Side-chain replacements in a nanobody against a Paracoccaceae SH3b domain-containing protein

The surface this nanobody covers, on an SH3b domain-containing protein from Paracoccaceae, combines strand and loop. The strands offer a tryptophan and several small side chains to pack against, while the loops present an arginine, two aspartates and backbone groups available for hydrogen bonds.

Target sequence: MFRNLLIAATLTLLPAAASASEAWTTGGVNFRSGPSTHYAVITTLPRCAVIDTHEWQDGWVRASWQGRYGWLSGRYVSDSNAHCNAGYRPAASGGHSGYSRGY

Starting nanobody: EVQLVESGGGVVQPGGSLRLSCAASGFDFEDSFMSWVRQAPGKGPEWVSSIAGGGDFKLYADSVKGRFTISRDNSKNTLYLQMNSLRPEDTALYYCARDVVPLGGGRFYVGRGHSSQGTLVTVSS

Predicted complex (target, then binder):
């Protein structure tokens, strides 16, 4: 029979609310026409760009930036701007702006 | 083969705490938007919390906000849920899932599904 989890939700595609969550990029990241690296790059956002996040798909978020819509990898999105303050220092072992080459 | 293995469930009194873990394999964990979903006895599945691939963007259902904390360790391919101030209403089978899209009101959509056993949390006096 079925395993303990068959996630078979009745799909009701409500648009993710137009109510966006404000977020910040953690490194330079491609802003793409769709939610994977197979989609064309519209532009590349700098670290600490301010975005409004909308819906998530396949690990990517649809966002608006400066009046434009596109998709960003969730690897480079933060719900905090602490990394964007003057004097911010990454943790000793791991902090970095990260290159998003390929993302 | 995608595998997600939940653990850390148990029986706890109201007000208690538990920490759930989800060990992931067979996919690029760091690229995945990861979620916790729960199913109470006799009810449909309910979205609980989600975290973006970088670990820096988190979402919570209103019913758990302030009590639960989602986190991930991408070096260990492991997802966590710290559950504090537990209530009898939190009693459910808890599952981790990838690429869940929360739709509001505890409803959700799954982009890339899988099967797993979940971990049972029972909050009972």
């Amino acid at each position: 029979m079925f395993r303990n989890l068959l996630i078979a939700a009745t799909l009701t595609l409500l648009p993710a609310a137009a109510s966006a969550s404000e977020a910040w990029t953690t490194g330079g990241v491609n802003f793409r026409s769709g939610p994977s690296t197979h989609y064309a790059v519209i532009t590349t956002l700098p670290r600490c760009a301010v975005i409004d996040t909308h819906e998530w798909q396949d690990g990517w978020v649809r966002a608006s930036w400066q009046g434009r819509y596109g998709w960003l990898s969730g690897r480079y999105v933060s719900d905090s701007n602490a990394h964007c303050n003057a004097g911010y220092r990454p943790a000793a072992s791991g902090g970095h702006s990260g290159y998003s080459r390929g993302y | 083969e995608v595998q997600l293995v939940e653990s850390g469930g148990g029986v706890v009194q109201p007000g208690g705490s538990l920490r759930l873990s989800c060990a992931a394999s067979g996919f690029d964990f760091e690229d995945s938007f990861m979620s916790w979903v729960r199913q109470a006895p006799g009810k449909g599945p309910e979205w609980v919390s989600s975290i973006a691939g970088g670990g820096d963007f988190k979402l919570y259902a209103d019913s758990v906000k302030g009590r639960f904390t989602i986190s991930r360790d991408n070096s260990k391919n492991t997802l966590y849920l710290q559950m504090n101030s537990l209530r009898p209403e939190d009693t459910a089978l808890y599952y981790c899932a990838r690429d869940v899209v929360p739709l509001g009101g505890g409803r959700f959509y799954v982009g890339r599904g899988h099967s797993s056993q979940g971990t049972l949390v029972t909050v009972s006096s």

All structures and binding effects described here come from computation, not measurement. Residues are numbered sequentially along each chain, not by an antibody scheme.

All three binding loops of the nanobody take part. In CDR1, Asp28 and Asp31 form salt bridges with target Arg75, Glu30 lies against that arginine, and Phe33 rests on target Trp56. In and around CDR2, Ala52 and Phe57 also meet Trp56, while the backbones of Gly54, Asp56 and Lys58 hydrogen-bond to the target. In CDR3, Asp99 bonds to the backbone of target Gly59. Each candidate is made from, and compared with, the best design so far, called the baseline.

1. Arg112Lys is expected to reduce affinity sharply. In the baseline, this CDR3 arginine only grazes target Asp58, yet with lysine the nanobody has no reliably modelled position on the target. Lysine keeps the charge and gives up the flat guanidinium group, but so light a contact does not explain so large a loss.

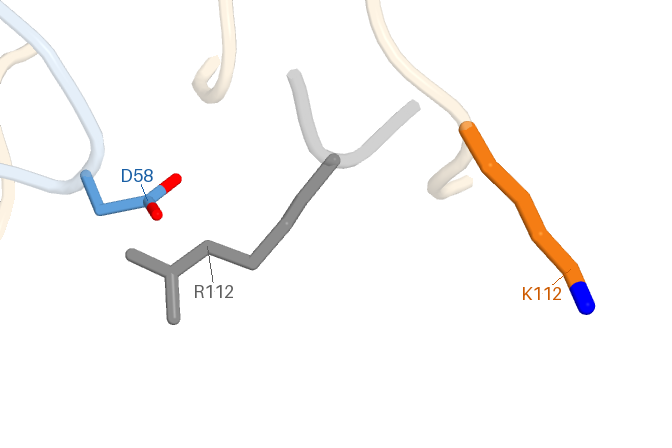
Arg112Lys overlaid on the baseline pose near target Asp58, with the old side chain gray, the new one orange and target residues blue. Dashes in these pictures mark polar contacts in a single prediction; some don't hold up in repeat predictions, and the text doesn't count them.

2. With Phe57Leu, predicted affinity is far lower. The CDR2 phenylalanine lies against target Ser21, Ala23, Thr53, Trp56, Val77 and Asp79, whereas the leucine candidate yields no convincing complex. Leucine is also hydrophobic, but it probably cannot cover this broad patch as a flat ring does.

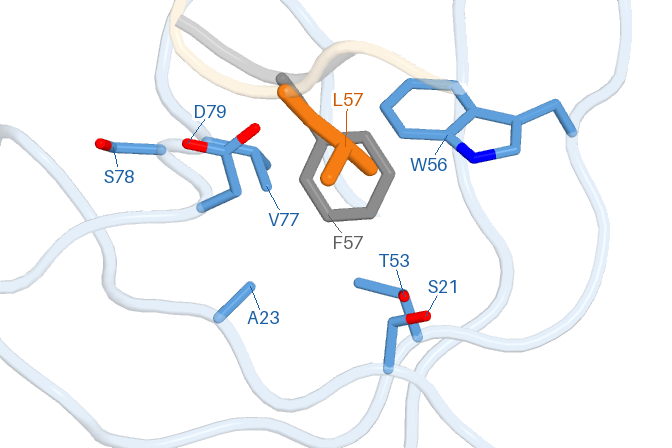
Phe57Leu overlaid on the baseline pose, with target Ser21, Ala23, Thr53, Trp56, Val77, Ser78 and Asp79.

3. Phe57Met makes the modelled interface deteriorate severely. Methionine is flexible and can adapt to many nonpolar sites, yet no dependable binding arrangement emerges. The patch around target Trp56 and Val77 seems to need the shape and rigidity of the ring as well as its hydrophobicity.

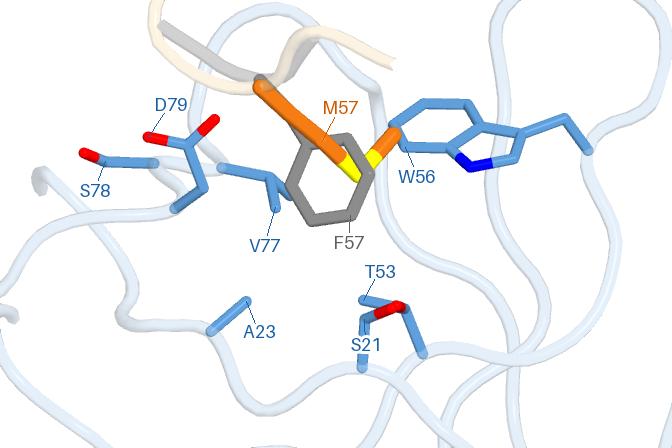
Phe57Met overlaid on the baseline pose, with target residues including Ala23, Thr53, Trp56 and Val77.

4. Phe33Trp gives much lower predicted affinity. The original CDR1 ring rests on target Trp56, and with the larger indole the nanobody can no longer be placed with confidence. A likely reason is that space beside the target tryptophan is limited.

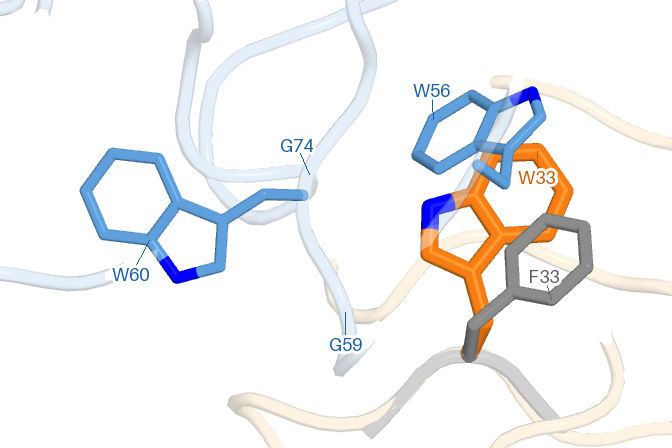
Phe33Trp overlaid on the baseline pose, with target Trp56, Gly59, Trp60 and Gly74.

5. Arg107Gly leaves predicted affinity about the same, and the baseline stays. The CDR3 arginine brushes target Leu14; glycine makes no lasting contact, and the nanobody shifts. When a long, charged side chain can be removed at no evident cost, it is probably contributing little.

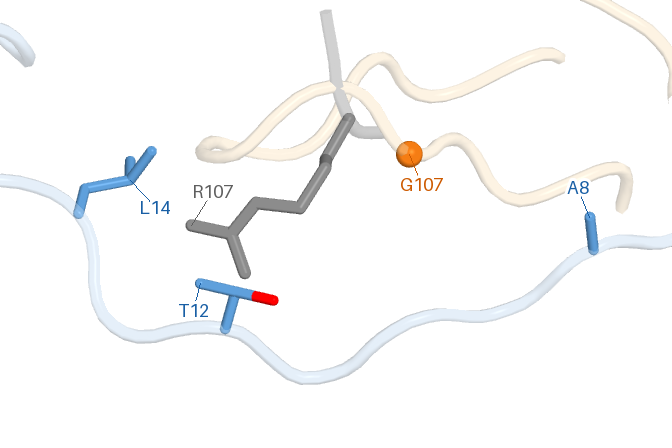
Arg107Gly, shown with target Ala8, Thr12 and Leu14.

6. Leu59Ile is expected to reduce affinity greatly. This leucine, just past CDR2, makes only glancing contact with target Trp56, but its isomer leaves the complex poorly defined. Isoleucine branches closer to the backbone and might disturb the neighboring binder residues, although the contacts alone do not account for the result.

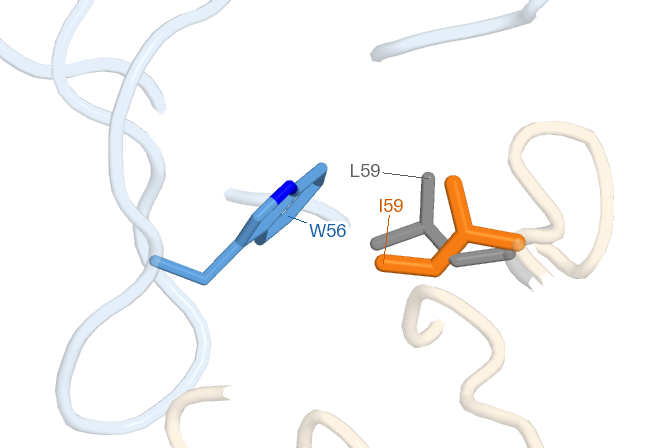
Leu59Ile overlaid on the baseline pose, with target Trp56.

7. Arg107Asn has no appreciable effect on predicted affinity. A faint contact with target Leu14 gives way to one with Leu13, and in the shifted pose binder Glu30 gains a salt bridge to target Arg75. An added interaction need not bring a net benefit, and the starting design remains the baseline.

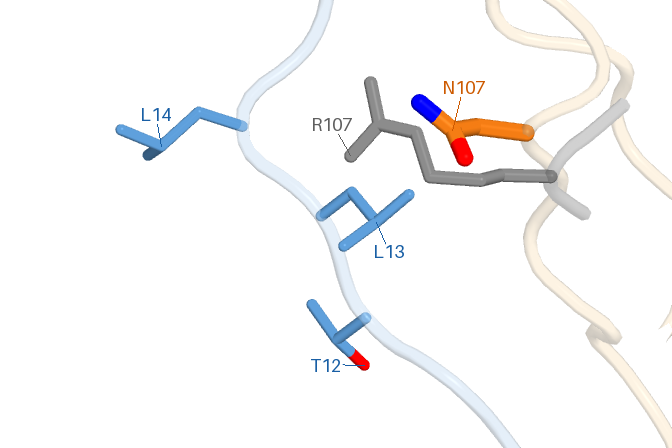
Arg107Asn, shown with target Thr12, Leu13 and Leu14.

8. With Asp31Trp, the modelled interface deteriorates badly. The CDR1 aspartate pairs with target Arg75, while the tryptophan candidate has no trustworthy pose. The replacement removes a complementary charge and adds considerable bulk, and either could be responsible.

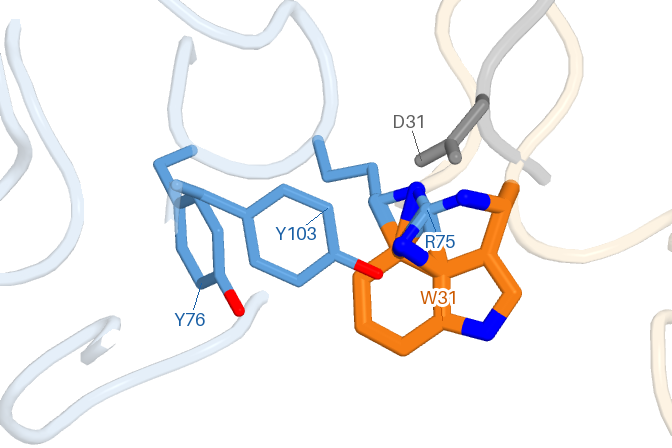
Asp31Trp, shown with target Arg75, Tyr76 and Tyr103.

9. Tyr109Arg is expected to enhance affinity, and this candidate becomes the baseline. Neither side chain at this CDR3 position holds a steady contact with the target in this comparison, so direct interactions do not explain the gain. The pose changes, which may reflect an effect on how the loop is arranged.

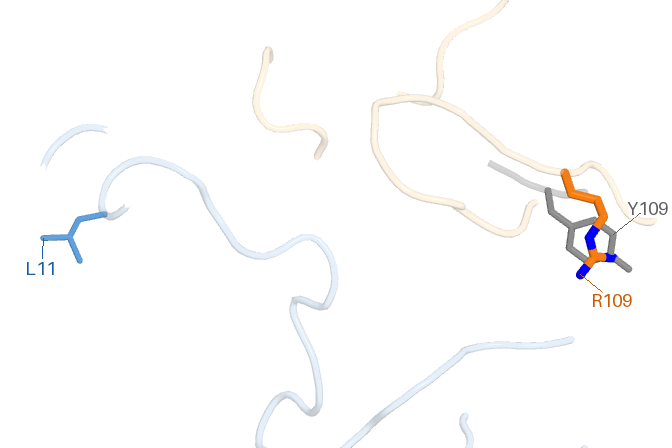
Tyr109Arg, shown with target Leu11.

10. Asp56Arg lowers predicted affinity steeply from the new baseline. The CDR2 aspartate sits against target Ser78 and shares a backbone-to-backbone hydrogen bond with Asp79. An arginine might look attractive near that acidic target residue, but no reliable complex is found. Its long side chain may be hard to accommodate where the two backbones meet.

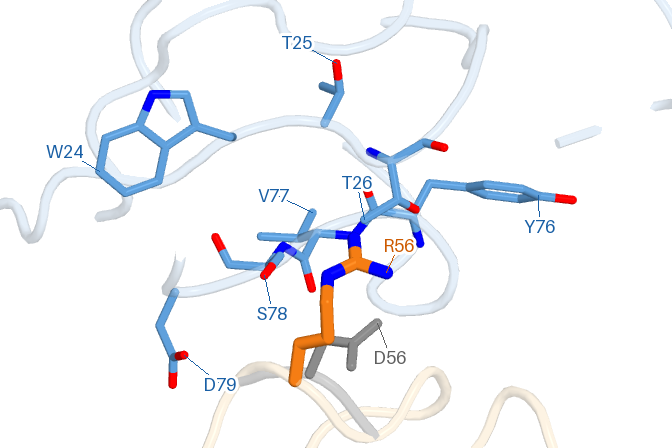
Asp56Arg overlaid on the baseline pose, with target residues including Thr26, Val77, Ser78 and Asp79.

11. Ala52Gly causes a large drop in predicted affinity. This CDR2 alanine nestles against target Trp56 and Gly74, and without its methyl group the nanobody's placement becomes uncertain. Glycine may leave a gap, or loosen a loop in which the next three residues are already glycines.

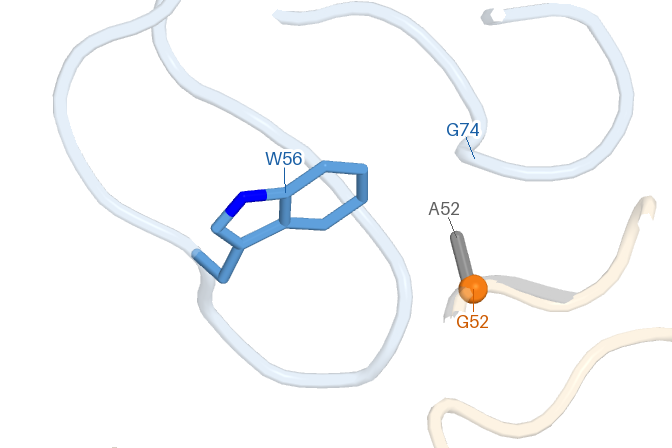
Ala52Gly overlaid on the baseline pose, with target Trp56 and Gly74.

12. For Phe57Ile, predicted affinity is far below the baseline's. The ring here touches target Ala23, Thr53, Trp56, Val77 and Asp79, and isoleucine supports no well-defined pose. Three nonaromatic hydrophobic residues now give the same result, strengthening the inference that this site prefers an aromatic face.

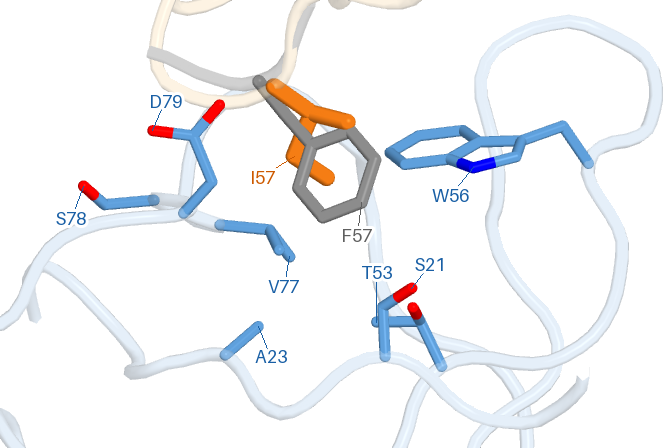
Phe57Ile overlaid on the baseline pose, with target residues including Ala23, Thr53, Trp56, Val77 and Asp79.

13. With Phe33Leu, the modelled interface improves greatly, and the replacement joins Arg109 in the baseline. Leucine lies against target Trp56 as phenylalanine did, but the nanobody repositions and its Val110 gains contact with target Ile7. Together with the tryptophan result, this suggests that a more compact hydrophobic side chain lets the surfaces fit better. The same exchange is costly at binder position 57, so each site has to be judged by its own surroundings.

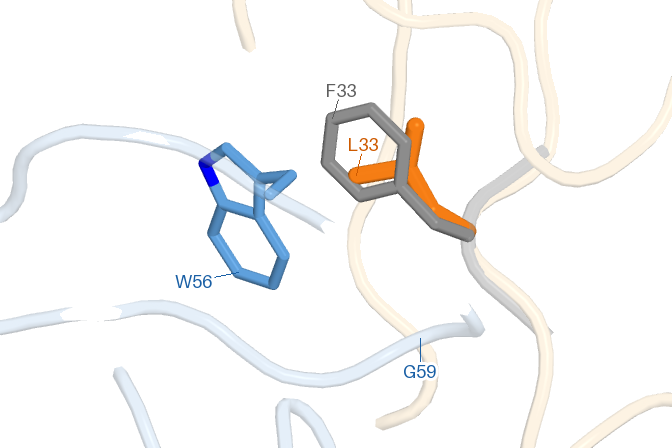
Phe33Leu, with the previous binder overlaid on the new pose beside target Trp56 and Gly59.

14. Phe108Leu gives higher predicted affinity and is carried forward with Leu33 and Arg109. Neither residue at this CDR3 position touches the target consistently. The pose shifts and binder Val110 loses its packing against target Ile7, so that contact appears dispensable. The contacts offer no clear reason for the improvement.

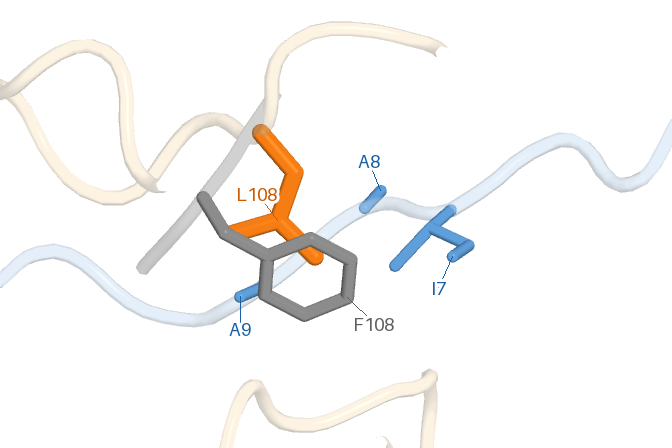
Phe108Leu, shown with target Ile7, Ala8 and Ala9.

15. Gly54Phe is expected to reduce affinity drastically. The backbone of this CDR2 glycine hydrogen-bonds to that of target Gly74, and with phenylalanine no credible pose remains. Two glycines can approach very closely, which probably leaves no room for a ring.

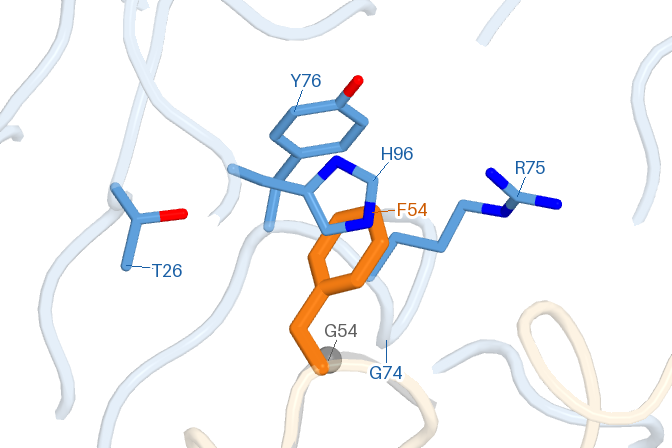
Gly54Phe overlaid on the baseline pose, with target Thr26, Gly74, Arg75, Tyr76 and His96.

16. After Gly113Arg, predicted affinity is essentially unchanged, so the baseline keeps glycine. That glycine, late in CDR3, has no persistent target contact, and arginine just reaches target Leu5 in an altered pose. The position seems to have room for a large side chain but little for it to grip.

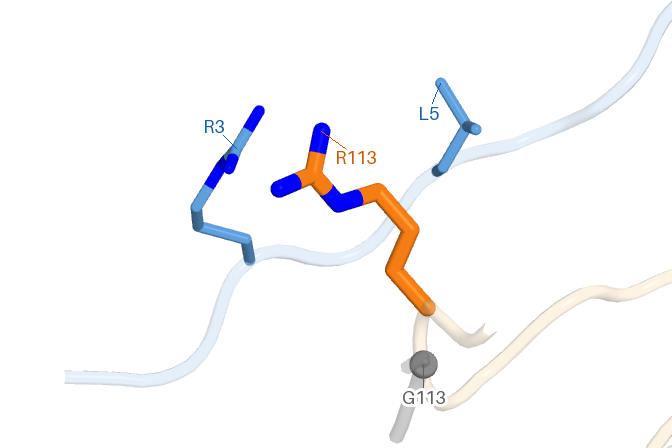
Gly113Arg, shown with target Arg3 and Leu5.

17. Leu33Thr makes the modelled interface deteriorate sharply. Leucine packs against target Trp56, whereas threonine leaves the binding mode unresolved. Shorter, polar and branched near the backbone, threonine probably offers too little nonpolar surface. Shrinking this side chain appears to help only up to a point.

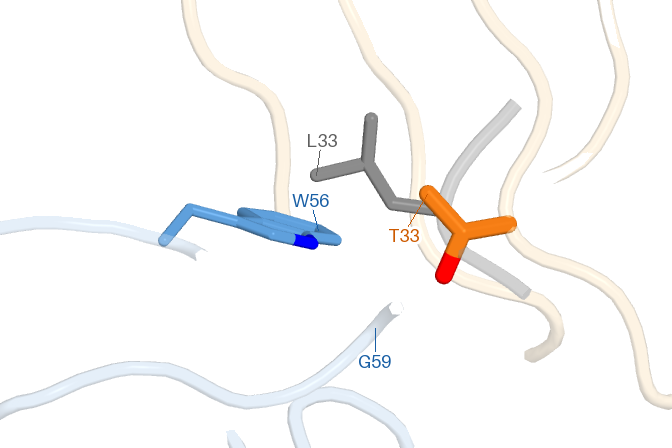
Leu33Thr, shown with target Trp56 and Gly59.

18. Gly54Leu brings much lower predicted affinity. The baseline's backbone hydrogen bond to target Gly74 gives way to a complex that cannot be modelled confidently. Since leucine and phenylalanine fare alike, the cause may be bulk in general, or a backbone conformation that only glycine adopts comfortably.

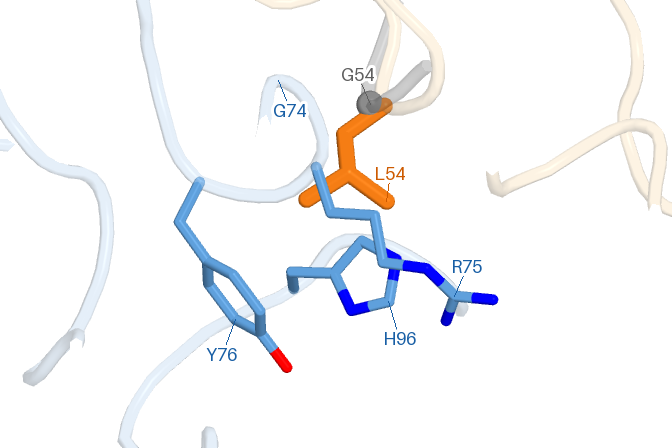
Gly54Leu overlaid on the baseline pose, with target Gly74, Arg75, Tyr76 and His96.

19. Gly106Lys is roughly neutral for predicted affinity and is not retained. The glycine skims target Thr12, while lysine finds no steady partner as the pose moves. Like neighboring binder position 107, this part of CDR3 appears to tolerate changes in both size and charge.

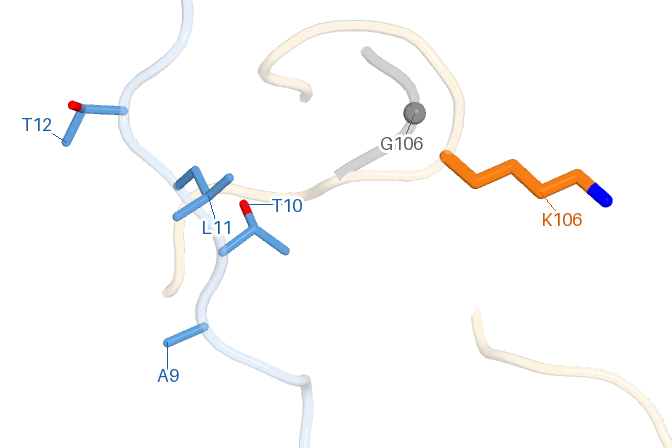
Gly106Lys, shown with target Ala9, Thr10, Leu11 and Thr12.

The best design in the series is candidate 14, which carries Phe33Leu/Phe108Leu/Tyr109Arg. Its predicted affinity is far higher than the starting nanobody's, and its interface is modelled with confidence.

Final nanobody: EVQLVESGGGVVQPGGSLRLSCAASGFDFEDSLMSWVRQAPGKGPEWVSSIAGGGDFKLYADSVKGRFTISRDNSKNTLYLQMNSLRPEDTALYYCARDVVPLGGGRLRVGRGHSSQGTLVTVSS

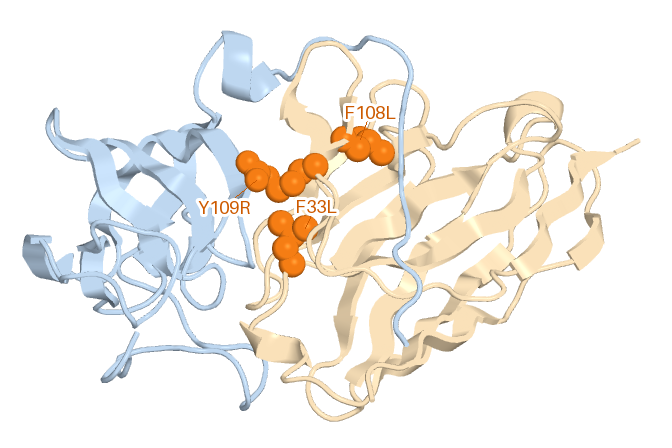
The whole final complex, with the target pale blue, the binder pale orange and the side chains of Phe33Leu/Phe108Leu/Tyr109Arg as orange spheres.

The predictions favor a binder that surrounds target Trp56 with nonpolar side chains of well-matched size. Among those tried, this means an aromatic phenylalanine at position 57, alanine rather than glycine at 52, and leucine at 33, where phenylalanine, tryptophan and threonine all fare much worse. Binder Val101 joins this cluster in the final model.

Around that center, they favor acidic residues facing target Arg75, which forms salt bridges with binder Asp28, Glu30 and Asp31, although only position 31 is probed by a replacement. They also favor a close backbone fit along CDR2, with binder Gly54 bonded to target Gly74, binder Asp56 to target Ser78 and Asp79, and binder Lys58 to target Asp79.

In CDR3, Leu108 and Arg109 are preferred, possibly for indirect reasons. Arg109 does lie against target Gln57 in the final model, but that contact is not established when the replacement first helps. Binder positions 106, 107 and 113 accept the replacements tried without clear gain. The changes to avoid, according to the predictions, are bulk at 54, tryptophan at 31, arginine at 56 and loss of the ring at 57. Leu59 and Arg112 are also best kept: both touch the target only lightly, yet even conservative replacements there are expected to reduce affinity greatly.